The target was a PadR N-terminal domain-containing transcription regulator from Leptolinea: MSPRKKIANTMEIMLLGLLDGEPMHGYDLFKYLSRPDGLSRVWHINQSNLYAMLDSLEQDGSLESQLIQVGNSPMRKEYHLTAEGTQRYKQWIREPVLHGRDMRQVFLAKLYFALKESSETAFELVQKQKAVTETWKREVEASMQNLNADNEFDRLVFCSRLKQISGWQEWLDDCAGSLLLNRTK

The starting design was an 88-residue minibinder: GIEEKYKEVLSEEQLEELKENYPEALEYEYEGGAAVNMFNDLVAEKGLNLSKEEYEEYKSLFKALYYYEELMYGEDDVDPDKMLEAVQ

The site on the target combined helical residues, including Y27, Q47, S48, N49 and Y51, with a loop carrying P74 and M75 and the strand residues R76 and K77. The binder laid its fourth helix across this surface, while its fifth helix and the following loop approached target S48 and its neighbours. Each design was made from the best one so far, called the template, and compared with it. All structures and effects on binding described here came from computational prediction, not from experiment.

With D41→N, predicted affinity fell sharply. Binder D41, in the fourth helix, had formed a salt bridge with target R76 and hydrogen bonds to target Y51 and the backbone of Y27. The variant could not be placed reliably on the target. Asparagine is about the same size as aspartate but neutral, so the charge was probably an important part of this network.

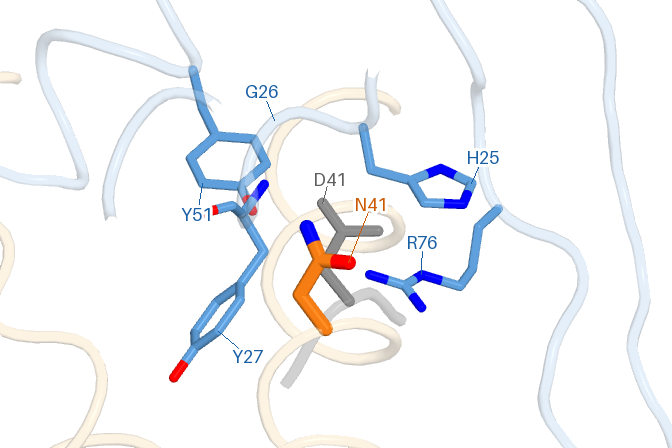
D41→N laid onto the template's pose near target Y27, Y51 and R76, with the old side chain gray, the new one orange and target residues blue. Throughout, dashed lines are the polar contacts of just the one model drawn; a bond that most other predictions lack is treated as absent in the text.

N37→K was predicted to be severely damaging. One helical turn from D41, binder N37 had rested against target Y51 and K77, and with lysine no dependable binding mode emerged. A longer, positive side chain may have been both crowded and repelled beside target K77.

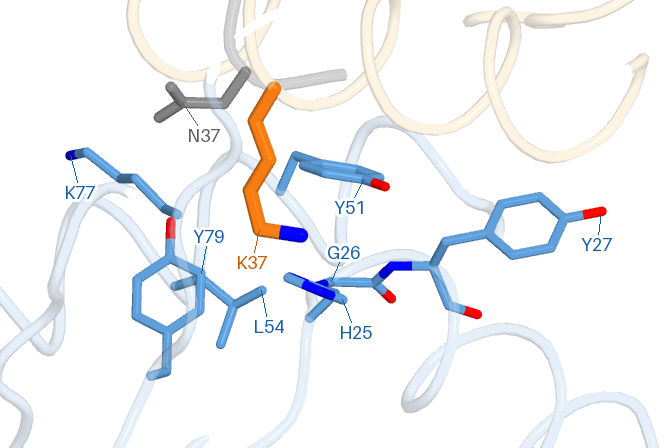
N37→K overlaid on the template's pose, with target Y27, Y51, L54, K77 and Y79.

A44→L was expected to reduce affinity. The small binder A44, also in the fourth helix, had lain against target R76, whereas the leucine variant's position on the target was uncertain. There was probably little room for a branched side chain beside that arginine.

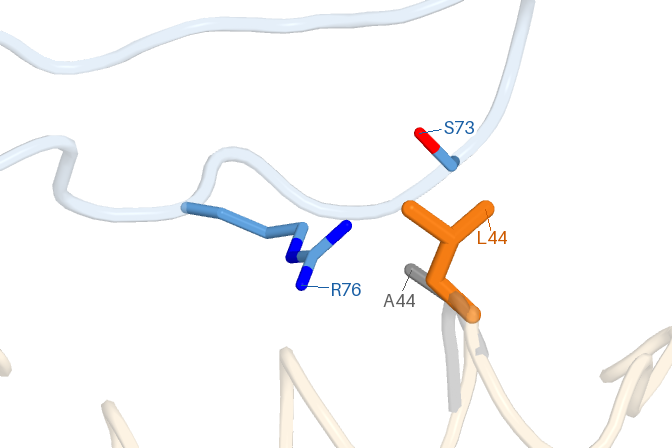
A44→L with target S73 and R76.

Predicted affinity rose with E70→K. Neither residue at this fifth-helix position made a lasting contact with the target. Elsewhere, binder D41 gained packing against target R76, and the backbone of binder D76 lost its hydrogen bond to target N46. These shifts did not clearly explain the gain. This design became the template.

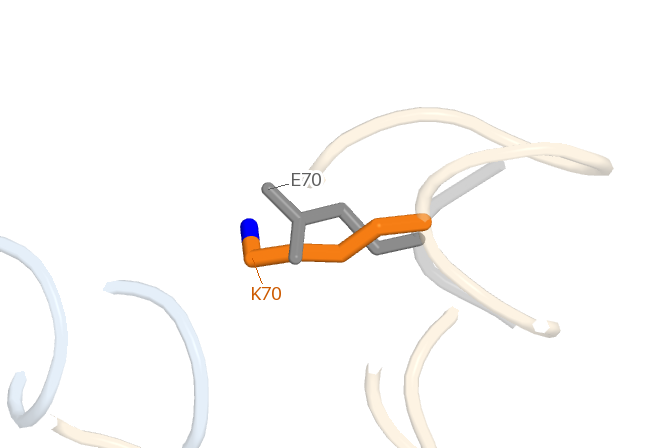
E70→K, with no target residue near enough to be shown.

L42→I + E75→G + D76→E left predicted binding essentially unchanged. Binder L42 had only grazed target Y27 and Q47, and isoleucine made no consistent contact. In the binder's loop, E75 had brushed target N46 and N49; G75 brushed N46 and S48, and E76 just reached N46. Binder K70 also gained a hydrogen bond to target N49. Mostly marginal contacts seemed to have been traded for one another, and the template was kept.

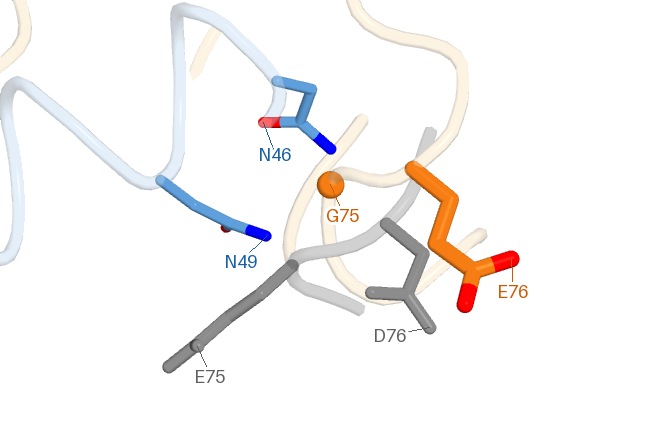
E75→G + D76→E beside target N46 and N49.

Y28→E was predicted to be tolerated, with no real gain, and was not adopted. This binder loop position had no stable contact with the target before or after, which may be why exchanging an aromatic ring for a charge mattered so little.

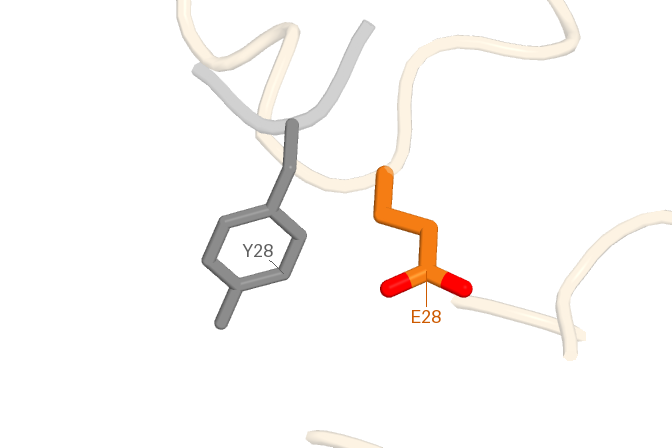
Y28→E, with no target residue close enough to draw.

For M38→H + D41→F + V43→N, predicted binding was greatly reduced. Binder M38 had nestled against target Q47, S48 and Y51, and binder V43 against target P74. The edits made both hydrophobic positions more polar and replaced the D41 carboxylate with a ring unable to reproduce its polar bonds. No reliable complex was predicted, and the loss could not be assigned to any single edit.

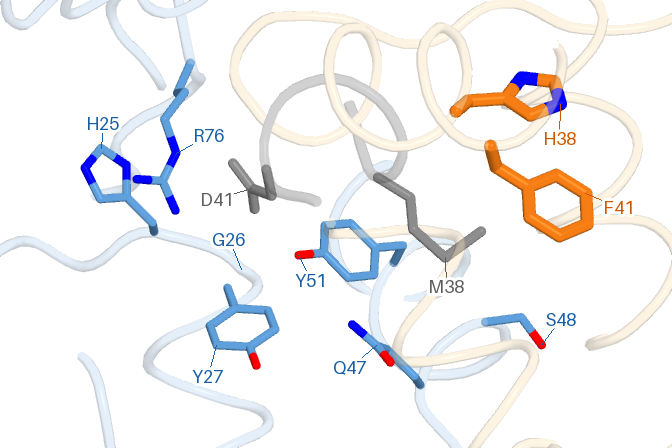
M38→H + D41→F laid onto the template's pose, with target Y27, Q47, S48, Y51 and R76.

Predicted affinity held about level after K52→E. This fifth-helix residue made no persistent target contact with either charge, and the template stayed as it was.

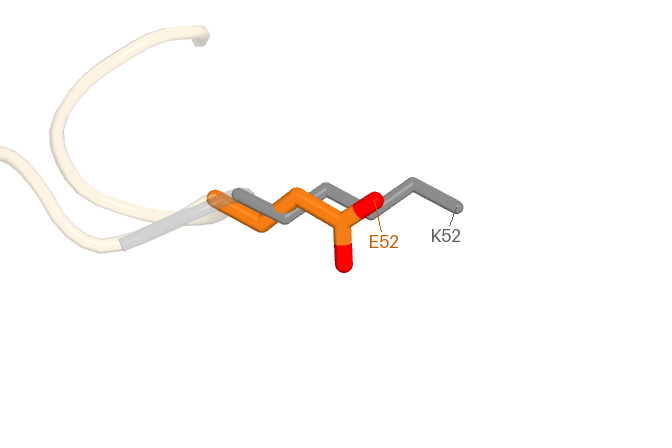
K52→E, with no target residue in close range.

N40→Q + D41→E + A44→P was expected to reduce affinity substantially. Binder N40 had leaned on target P74 and hydrogen-bonded to the backbone of target M75, while binder D41 and A44 both met target R76. The variant had no well-defined placement. Lengthening residues 40 and 41 may have misaligned their polar groups despite preserving their chemistry, and proline may have distorted the helix. These effects could not be separated.

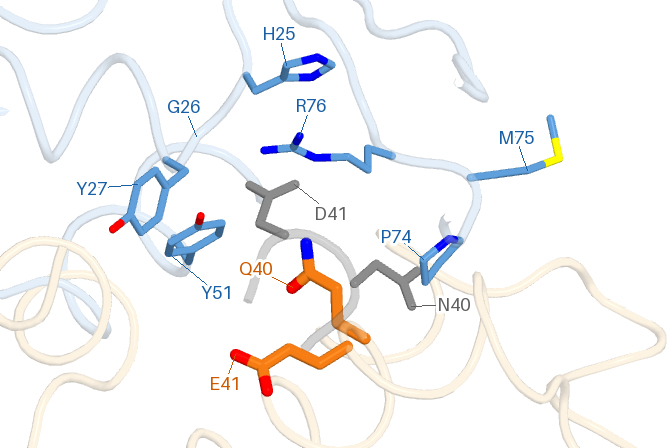
N40→Q + D41→E overlaid on the template's pose, with target Y27, Y51, P74, M75 and R76.

With G32→Q + Y55→F + Y66→K, predicted affinity fell steeply. The backbone of binder G32, in a loop, had hydrogen-bonded to target K77, and glutamine lost that contact. In the fifth helix, F55 still lay against target P74, and K66 hydrogen-bonded to target S48, which tyrosine had only skimmed. The backbone of binder D76 also regained its bond to target N46. Glycine may have allowed a loop shape that glutamine could not adopt, although that edit was not tested alone.

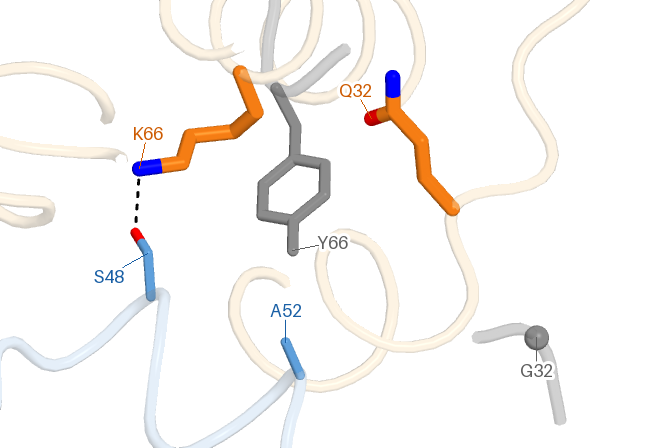
G32→Q + Y66→K, shown with target S48 and A52.

L42→Q + Y55→H + Y66→F was predicted to be damaging. Binder Q42 gained a hydrogen bond to target Q47, F66 settled against target S48, and H55 stayed on target P74. However, binder N40 lost its hydrogen bond to the backbone of target M75, which may have outweighed the new contacts.

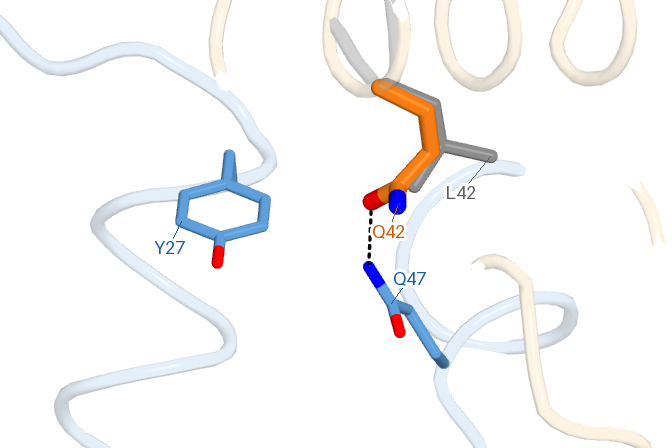
L42→Q with target Y27 and Q47.

Y66→H was expected to enhance affinity. Binder Y66 had made only glancing contact with target S48 and A52, whereas histidine hydrogen-bonded to S48. A compact polar ring probably suited the small serine better. Lysine had also made this bond, but its own effect was obscured by the accompanying edits. H66 joined K70 in the template.

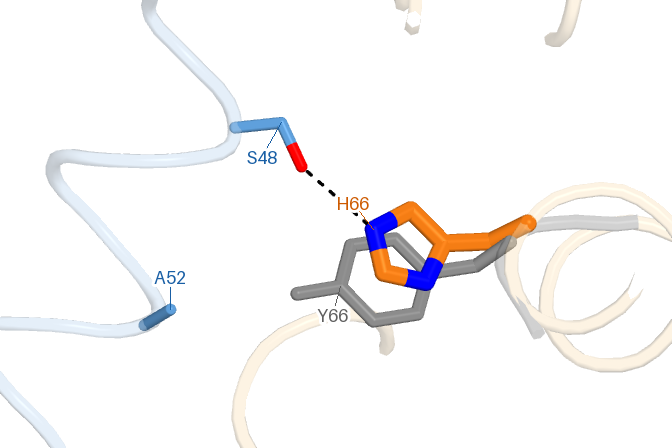
Y66→H beside target S48 and A52.

Predicted binding was improved by K52→E + E75→M + V78→I. In the template's loop, E75 had hydrogen-bonded to target S48 and touched N49; methionine lay against both and bonded through its backbone to target N46. Binder I78 kept valine's contact with target S48 and added a backbone hydrogen bond to N46. Binder N37 and the backbone of A34 also gained hydrogen bonds to target D55. Since K52→E again made no contact and had been neutral alone, the larger nonpolar surface of the loop was the likelier cause. All three edits were carried forward.

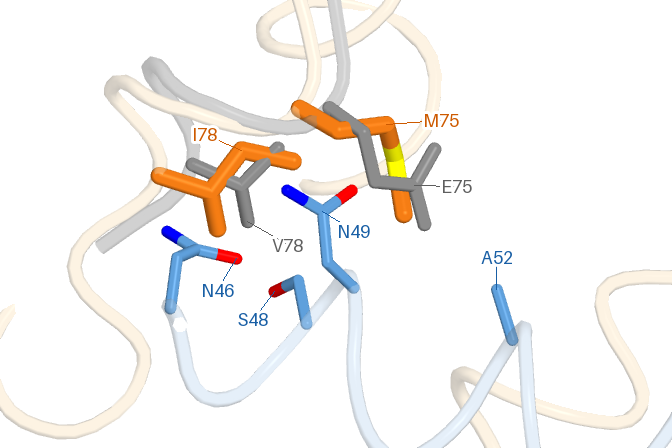
E75→M + V78→I with target N46, S48, N49 and A52.

V43→Y made predicted affinity fall markedly. Tyrosine still met target P74, as valine had, but the binder moved on the target. Binder V9 picked up contacts with target L67 and M75, while the bonds to target D55 disappeared and binder M38 left target Q47. The ring was probably too bulky for the original seating of the helix.

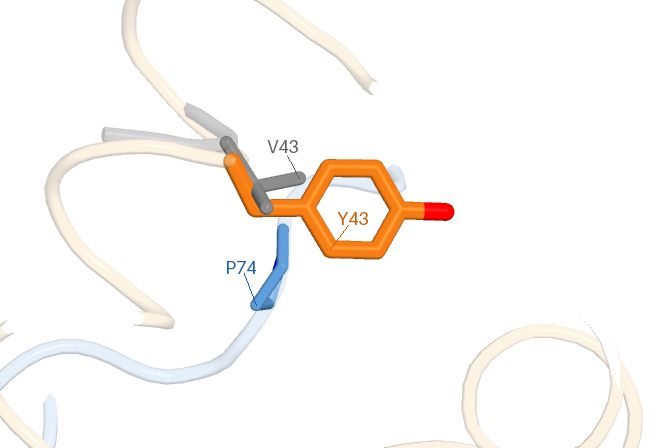
V43→Y beside target P74.

Y58→K + A64→L + M83→I was predicted to be advantageous. None of these positions, in the binder's fifth and sixth helices, engaged the target consistently before or after. The hydrogen bonds to target D55 were lost, as was one from the backbone of binder D76 to target N46, so the contacts did not account for the result. An effect on the binder's own fold was one possibility. The edits entered the template.

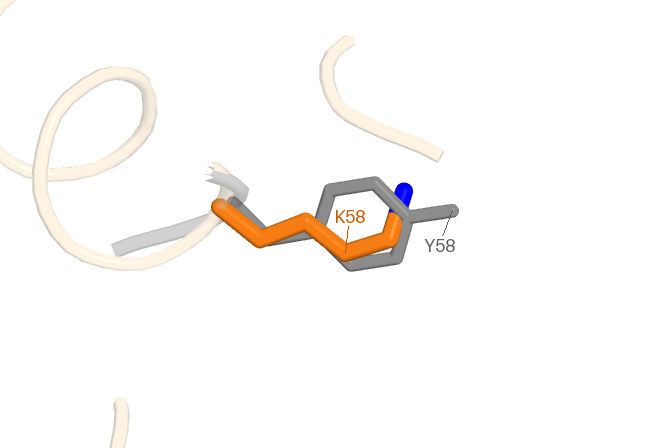
Y58→K, with no target residue near enough to appear.

The best design overall carried K52→E + Y58→K + A64→L + Y66→H + E70→K + E75→M + V78→I + M83→I. Its interface was modelled with confidence, and its predicted binding was greatly improved over the start.

Its sequence was: GIEEKYKEVLSEEQLEELKENYPEALEYEYEGGAAVNMFNDLVAEKGLNLSEEEYEEKKSLFKLLHYYEKLMYGMDDIDPDKILEAVQ

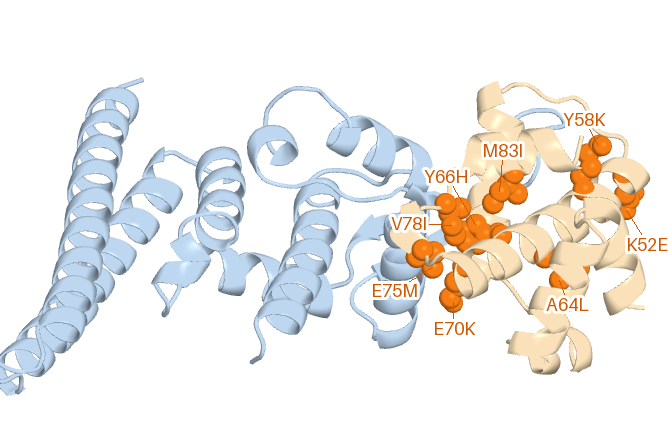
The whole final complex, with the target pale blue, the binder pale orange and side chains that differ from the start as orange spheres.

For this target, the predictions favored preserving the contact face of the binder's fourth helix. At its centre was aspartate at 41, meeting target Y27, Y51 and R76. Around it were asparagine at 37 beside target K77, methionine at 38 on target Y51, asparagine at 40 bonding to the backbone of target M75, and glutamate at 45 pairing with target R76, although the last three were never changed alone. Small nonpolar side chains suited positions 43 and 44, against target P74 and R76.

Near target N46, S48 and N49, the predictions favored histidine at binder position 66 and, taken together, methionine at 75 and isoleucine at 78. They also favored some edits outside the contact surface, such as lysine at 70. They argued against neutralizing position 41, putting lysine at 37, adding bulk at 43 or 44, and treating a new hydrogen bond as sufficient evidence of a better design.